The target is a plasmid stabilization protein from the FCB group of bacteria: MAKQEKTAYEVKLTANALQNIDEITGYIAFVNHQFLNAAKVGDAIFAAIERIGNTPFAYKECPEMPTKSKMYRQAVCSSWLIIYKISGMKIIVLGIIHKSRKPSKIRSLKKQDK

The starting binder is an antibody Fv: VH: QVQLQESGPGLVKPSETLSLTCTVSGGSVSSSDYSWGWIRQPPGKGLEWIGSIYLGGVTAYNPSLKSRVTISVDTSKNQFSLKMNSMTAADTAVYYCARGELSLKGRPPGSWSGPFDYWGQGTLVTVSS VL: QSALTQPPSVSGAPGQRVAISCTGSSAKTEKLRGVHWYQQLPRTAPKLLIYGNNQRPSGVPDRFSGSQSGTSASLVITGLQPEDEADYFCQSGQGDWRDVVFGTGTKVTVL

Predicted starting complex, target first:
Amino acid sequence: MAKQEKTAYEVKLTANALQNIDEITGYIAFVNHQFLNAAKVGDAIFAAIERIGNTPFAYKECPEMPTKSKMYRQAVCSSWLIIYKISGMKIIVLGIIHKSRKPSKIRSLKKQDK
Amino acid sequence: QVQLQESGPGLVKPSETLSLTCTVSGGSVSSSDYSWGWIRQPPGKGLEWIGSIYLGGVTAYNPSLKSRVTISVDTSKNQFSLKMNSMTAADTAVYYCARGELSLKGRPPGSWSGPFDYWGQGTLVTVSS
Amino acid sequence: QSALTQPPSVSGAPGQRVAISCTGSSAKTEKLRGVHWYQQLPRTAPKLLIYGNNQRPSGVPDRFSGSQSGTSASLVITGLQPEDEADYFCQSGQGDWRDVVFGTGTKVTVL
Repeated sequence: MAKQEKTAYEVKLTANALQNIDEITGYIAFVNHQFLNAAKVGDAIFAAIERIGNTPFAYKECPEMPTKSKMYRQAVCSSWLIIYKISGMKIIVLGIIHKSRKPSKIRSLKKQDK
Repeated sequence: QVQLQESGPGLVKPSETLSLTCTVSGGSVSSSDYSWGWIRQPPGKGLEWIGSIYLGGVTAYNPSLKSRVTISVDTSKNQFSLKMNSMTAADTAVYYCARGELSLKGRPPGSWSGPFDYWGQGTLVTVSS
Repeated sequence: QSALTQPPSVSGAPGQRVAISCTGSSAKTEKLRGVHWYQQLPRTAPKLLIYGNNQRPSGVPDRFSGSQSGTSASLVITGLQPEDEADYFCQSGQGDWRDVVFGTGTKVTVL
């Protein structure tokens, strides 16, 4: 059988993921005074989330949260990682976190899996 | 005392373009503390956000209206404006301009999306066939 | 962009408590982002009543309170007074990180 080229996944963002987007864009806009860049970054993060929903298995396993099924994944978006879980036909975005964060901060996103 | 006042035509023909202007007094459209929004309300119905503009010309629009809406700022006149193409009878509504407060202490959730703390009185725009 | 769902009307006698729900329907999130509430008296512009789920602007009486849990938010009016008869709208974001979505509106009637 040919590979499935498109699967309909339901993408959900956690409250933490939404807050991360607000914090990232707010810092760029109001601390760095770069309103256009904040808009570009916010749009890029949402575009990356849409791509994850289209091809969730195309991104590598999150090395901080190994599982047999490789259900916890990460996607790079500029300076940030989008950390998500694949659960059947659902994609749960757990958080958006800077690439330089300690592994323990990345692992703590597992608590957002509810 | 910030005050906002809508101005523009009350009657628009189908397929034509609506142009409205909001004049801001007692404050500046160029402040980084605020966004500037357009919201409409069909008679007897609810509120619908059209779009907002931020410092530097950054805009956000209602996705269902985005293809025909433009919001802009004229800093020399302390005004912001709405242009909406291809008007139909369904666009008949009271049009409000409003100020969005971005600099709330503690930055509560949803701060990019308002709240809208000052509103104009509204202007009825009728699209007649 | 679907409107947030509110009951069309609620009513109460003076001094009673009424509550107005506001429920999201976005497929992208199970939770509302920051909920604001507006009061609209007849033939007037909306007035900000509650922001950031539960914050009251200066001049808004403490008988108005707000809360949010998951995909639902609530505005509560205690000690209902005749001047509270108005339309009430919630506002939140549901999809895009800058979107603005209003509720369907609730008419409060004071008996």

The site spans a strand, Val11 to Leu13, and helical residues between Leu18 and Glu50, mixing hydrophobic and acidic side chains. Binder residues carry HC (heavy chain) or LC (light chain), numbered sequentially along each; all others are the target's. Every structure and effect reported here is computed, not measured. Each step alters the incumbent, the best design so far.

Suppose someone swaps HC Tyr54 to Glu and LC Arg98 to Leu, in a starting design whose contacts cannot be reliably modelled. Would that be an upgrade for binding? No, a predicted downgrade. The variant cannot be placed with confidence either, so contacts offer no explanation.

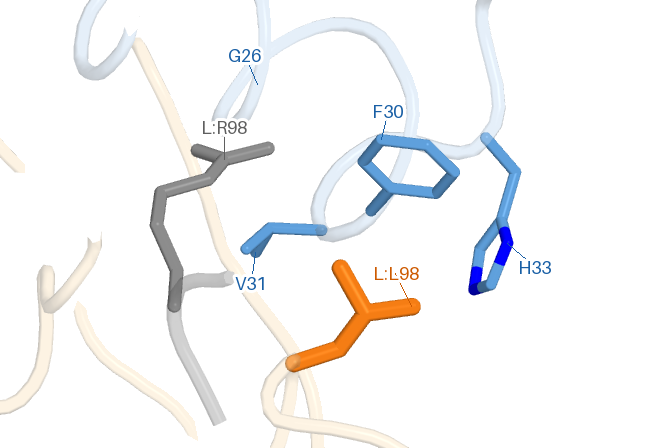
LC Arg98 to Leu near target Gly26, Phe30, Val31 and His33, with the old binder overlaid on the new pose (old side chain gray, new orange, target blue). These views use one predicted model apiece and draw its polar contacts as dashes; the text counts only contacts that most of the models share.

Does HC Gly56 to Val, in the same unplaced CDR-H2, leave affinity intact? No, predicted affinity drops. The binding mode stays uncertain. Valine may restrict a loop that needs glycine's flexibility, but that is a guess.

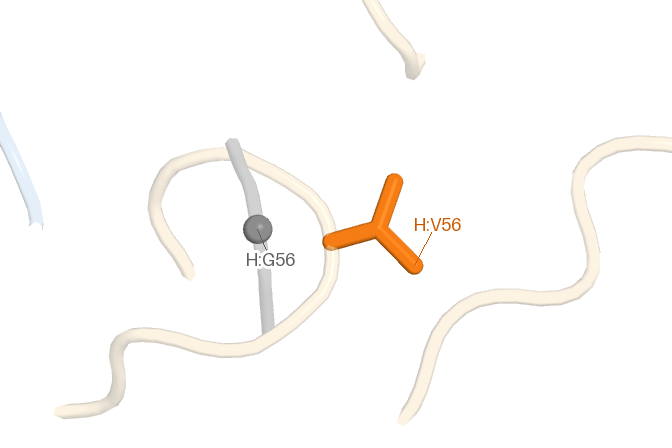
HC Gly56 to Val, with the old binder overlaid on the new pose and no target residue near enough to draw.

Should LC Thr29 to Ile, at a CDR-L1 position with no known partner, be considered a downgrade? No, it is a large predicted upgrade and becomes the incumbent. The complex now takes a definite shape, with LC Ile29 against Leu18. Trading a hydroxyl for a larger hydrocarbon group probably gives the loop a hydrophobic anchor.

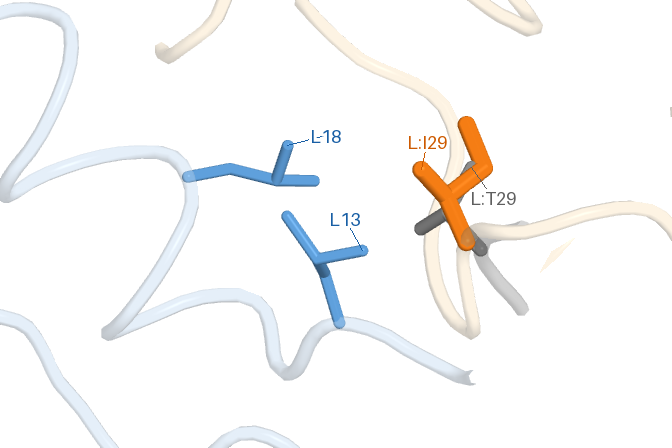
LC Thr29 to Ile, with target Leu13 and Leu18.

HC Ser113 has no lasting target contact, and LC Lys31 rests on Ala15. Is HC Ser113 to Phe with LC Lys31 to Tyr an upgrade? Yes, a predicted upgrade, and both swaps carry forward. LC Tyr31 covers Thr14, Ala15 and Leu18, while HC Phe113 finds no steady partner. LC Ile29 gains Phe46, and LC Glu30 exchanges a backbone hydrogen bond with Leu13 for a salt bridge to Lys12. The ring's broader coverage plausibly helps, though neither swap is tested alone.

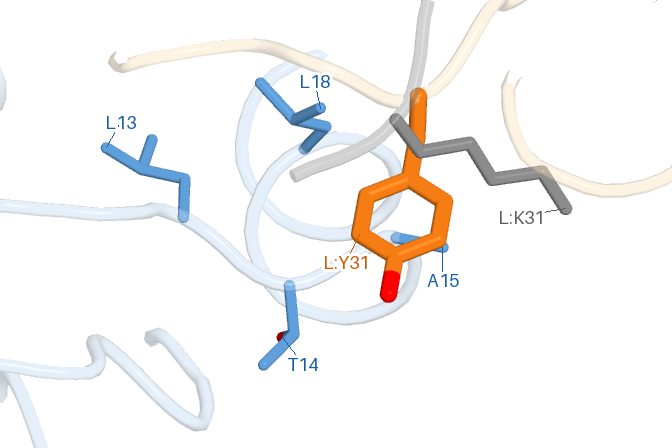
LC Lys31 to Tyr, with target Leu13, Thr14, Ala15 and Leu18.

LC Lys28 lies against Leu13 and hydrogen-bonds to it, backbone to backbone, while HC Phe113 remains unpartnered. Would you expect HC Phe113 to Asn with LC Lys28 to Asn to loosen the hold? Yes, the predicted hold loosens sharply. HC Asn113 makes no stable contact, and LC Asn28 only grazes Val11 and Lys12. LC Ile29 loses Phe46 and LC Tyr31 loses Thr14, suggesting that CDR-L1 is unseated, although either swap could be responsible.

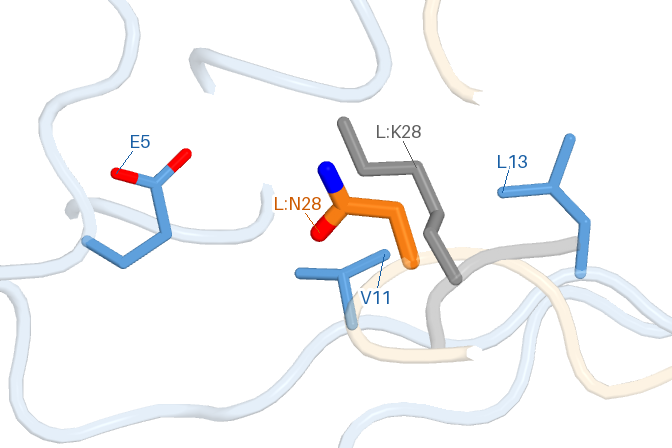
LC Lys28 to Asn, with target Glu5, Val11 and Leu13.

Suppose someone swaps HC Leu102 to Phe, where the CDR-H3 leucine nestles against Phe30 and Phe35. Would that improve binding? No, it is a steep predicted downgrade. The model no longer settles on a binding mode. A rigid ring may simply not fit the space that leucine fills beside these aromatics.

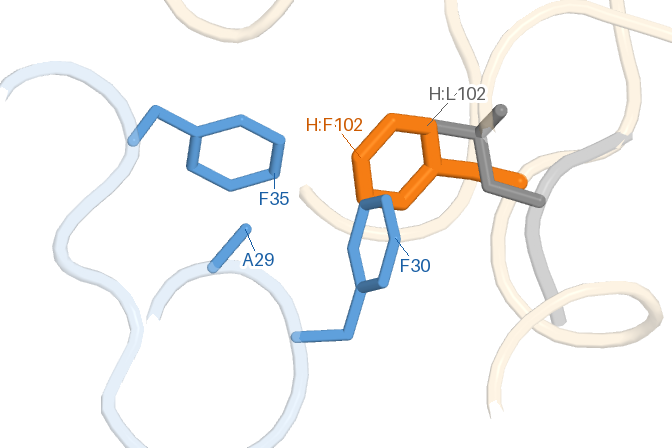
HC Leu102 to Phe, with the variant overlaid on the earlier pose and target Ala29, Phe30 and Phe35.

HC Tyr54 leans on Phe35, and HC Arg107 brushes Gln19 and Glu23. Does HC Tyr54 to Met with HC Arg107 to Lys leave affinity intact? Yes, predicted affinity is about the same, and the incumbent stays. HC Met54 keeps Phe35, while HC Lys107 has no steady contact. The binder shifts: LC Ile29 gains Val11, Leu13 and Ile49, but HC Trp112 leaves Ala29, Phe30 and Phe35. Those changes may cancel.

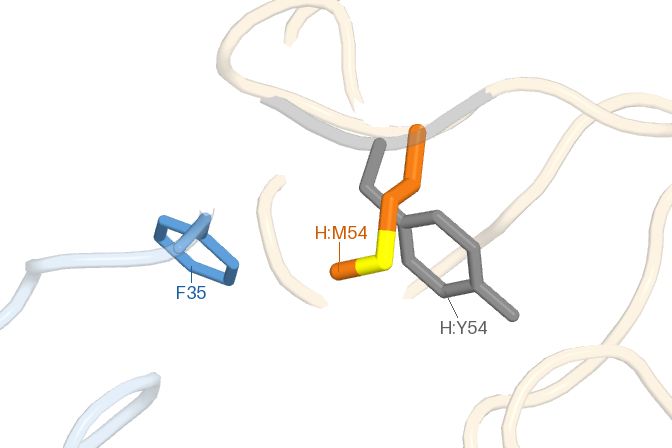
HC Tyr54 to Met, with target Phe35.

HC Pro108 sits against Asp22 and Glu23, and LC Asp96 lies near the like-charged Asp43. Should HC Pro108 to Arg with LC Asp96 to Trp count as a downgrade? Yes, a large one in the prediction. The complex loses its defined arrangement, although both swaps look favorable by charge. Losing proline's stiffness or accommodating tryptophan's bulk could outweigh that benefit.

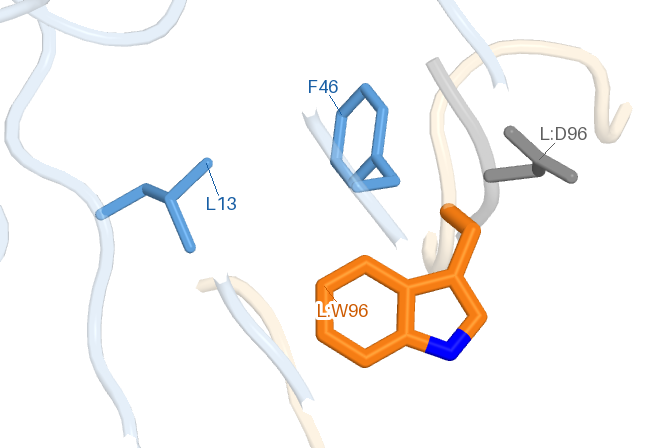
LC Asp96 to Trp, with target Leu13 and Phe46.

Is LC Ala27 to Leu an upgrade, given that the alanine just skims Lys12? No, more of a predicted sidegrade, and it is not kept. The leucine only brushes Val11 and Lys12, while HC Val58 picks up Ala39. A bigger side chain apparently finds little to bury at this edge.

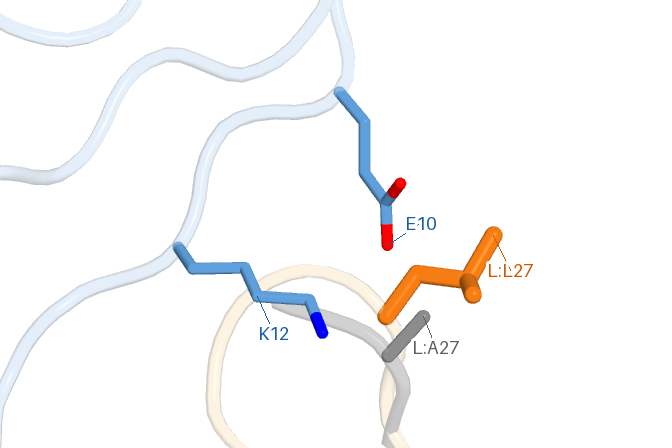
LC Ala27 to Leu, with target Glu10 and Lys12.

Would you expect HC Val58 to Phe, at a position touching Phe35 and Leu36, to loosen the hold? Yes, the modelled hold weakens greatly. The ring meets Leu36 and Ala39 but not Phe35. HC Ser32 also loses Phe35, LC Lys28 its packing against Leu13, and LC Ile29 its contact with Phe46. Losses across both chains suggest that the extra bulk levers the binder out of position.

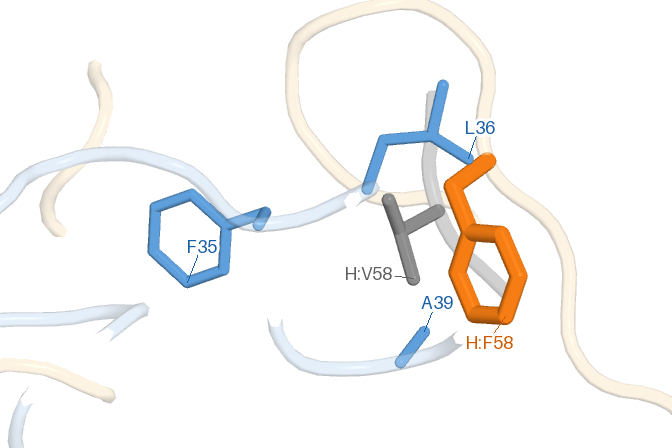
HC Val58 to Phe, with target Phe35, Leu36 and Ala39.

Suppose someone swaps HC Ser32 to Asn and LC Glu30 to Tyr, replacing a contact with Phe35 and a salt bridge to Lys12. Would binding benefit? No, this is a predicted downgrade. HC Asn32 touches and hydrogen-bonds to His33, while LC Tyr30 scarcely reaches Leu13. LC Lys28 comes off Leu13, and LC Ile29 off Phe46. The new hydrogen bond seemingly cannot repay the weakened CDR-L1 grip.

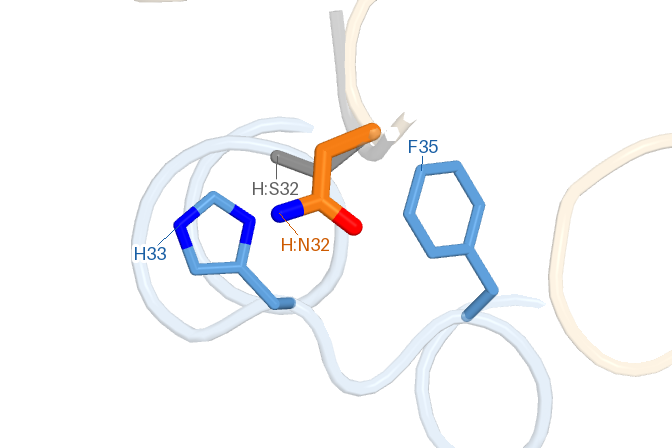
HC Ser32 to Asn, with target His33 and Phe35.

HC Leu55 rests on Phe35, and LC Gly34 has no consistent partner. Does HC Leu55 to His with LC Gly34 to Glu leave affinity intact? Predicted affinity actually increases, making this the incumbent. HC His55 keeps Phe35, and LC Glu34 stays unengaged. LC Ile29 gains Val11, Leu13 and Ile49, while LC Lys28 leaves Leu13 and HC Trp112 loses a hydrogen bond to Thr25. Deeper burial of the isoleucine may help, though similar gains brought no net benefit alongside HC Met54. Which swap matters is unresolved.

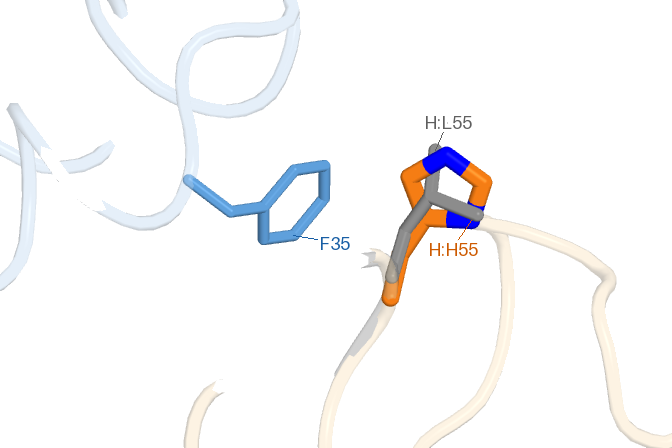
HC Leu55 to His, with target Phe35.

Should HC Ser111 to Thr, where the serine lightly touches Phe30, be considered a downgrade? No, the prediction is essentially a lateral move, and the incumbent stands. Threonine makes the same glancing contact, so its methyl probably adds little. LC Trp97 loses a hydrogen bond to the Gly42 backbone without evident cost.

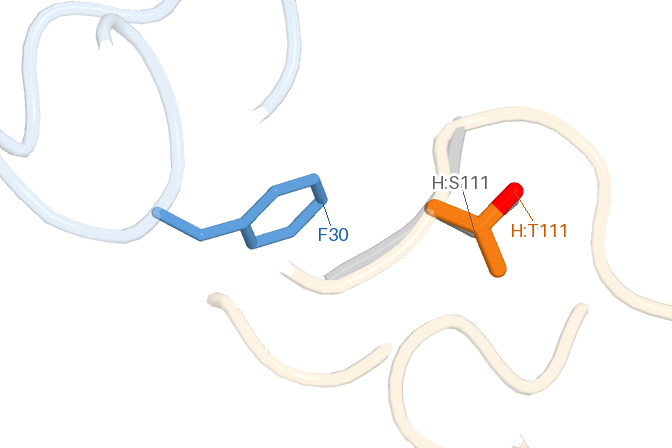
HC Ser111 to Thr, with target Phe30.

HC Phe113 now lies against Asp22, and LC Arg98 forms a salt bridge with Asp43. Is HC Phe113 to Tyr with LC Arg98 to Ala an upgrade? No, a predicted downgrade. The tyrosine only skims Asp22, and the alanine holds nothing. LC Asp96 moves against Asp43 and Phe46, while HC Ser32 loses Phe35, HC Pro109 loses Tyr27, and LC Trp97 loses its Gly42 bond. Removing a positive charge beside two aspartates is a plausible cause, but the tyrosine may contribute.

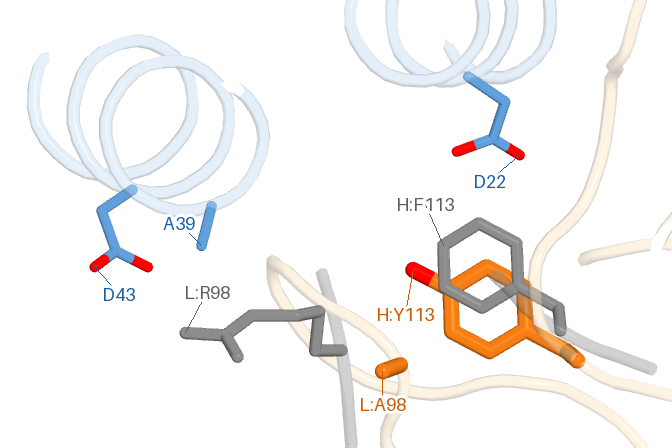
LC Arg98 to Ala and HC Phe113 to Tyr, with target Asp22, Ala39 and Asp43.

The best design overall combines LC Thr29 to Ile, LC Lys31 to Tyr, LC Gly34 to Glu, HC Leu55 to His and HC Ser113 to Phe. It has a confidently modelled interface and is predicted to bind far better than the start: VH: QVQLQESGPGLVKPSETLSLTCTVSGGSVSSSDYSWGWIRQPPGKGLEWIGSIYHGGVTAYNPSLKSRVTISVDTSKNQFSLKMNSMTAADTAVYYCARGELSLKGRPPGSWFGPFDYWGQGTLVTVSS VL: QSALTQPPSVSGAPGQRVAISCTGSSAKIEYLREVHWYQQLPRTAPKLLIYGNNQRPSGVPDRFSGSQSGTSASLVITGLQPEDEADYFCQSGQGDWRDVVFGTGTKVTVL

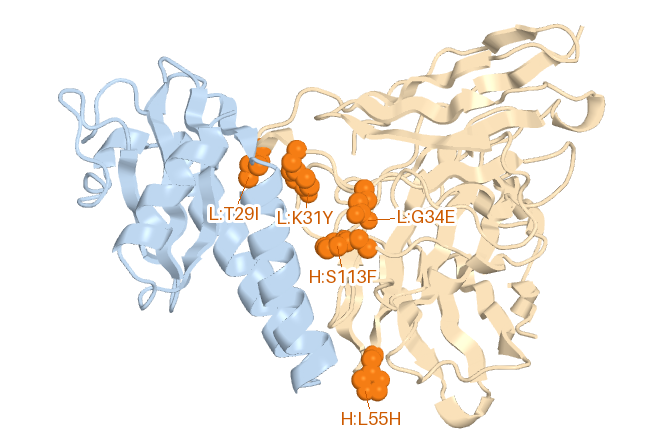
The final complex, target pale blue and binder pale orange, with side chains that differ from the start as orange spheres.

So what does this target want? The predictions favor a hydrophobic anchor at LC 29, the only position where a lone swap helps. Isoleucine there contacts Val11, Leu13, Phe46, Ile49 and Glu50. Beside it, LC Tyr31 covers Leu13, Leu18 and Phe46, and LC Glu30 pairs with the strand through backbone hydrogen bonds.

Along the helices, the favored design uses broad rings: HC Trp112 across Thr25, Ala29, Phe35 and Ala38, and LC Trp97 across Thr25, Ala38, Ala39, Gly42 and Phe46. HC Pro109 meets Gly26, Tyr27 and Val31. Positive charges answer the acids, LC Arg33 at Asp22 and LC Arg98 at Asp43. Of these five binder residues, only LC Arg98 is varied, and never alone.

Around Phe30, Phe35 and Leu36, the predictions favor modest side chains, such as HC Leu102 and HC Val58, alongside HC Ser32 and HC His55. They argue against phenylalanine at HC 58 or HC 102 and against swaps that pull LC Ile29 off Phe46, and they show little reward for enlarging edge residues such as LC Ala27 and HC Ser111.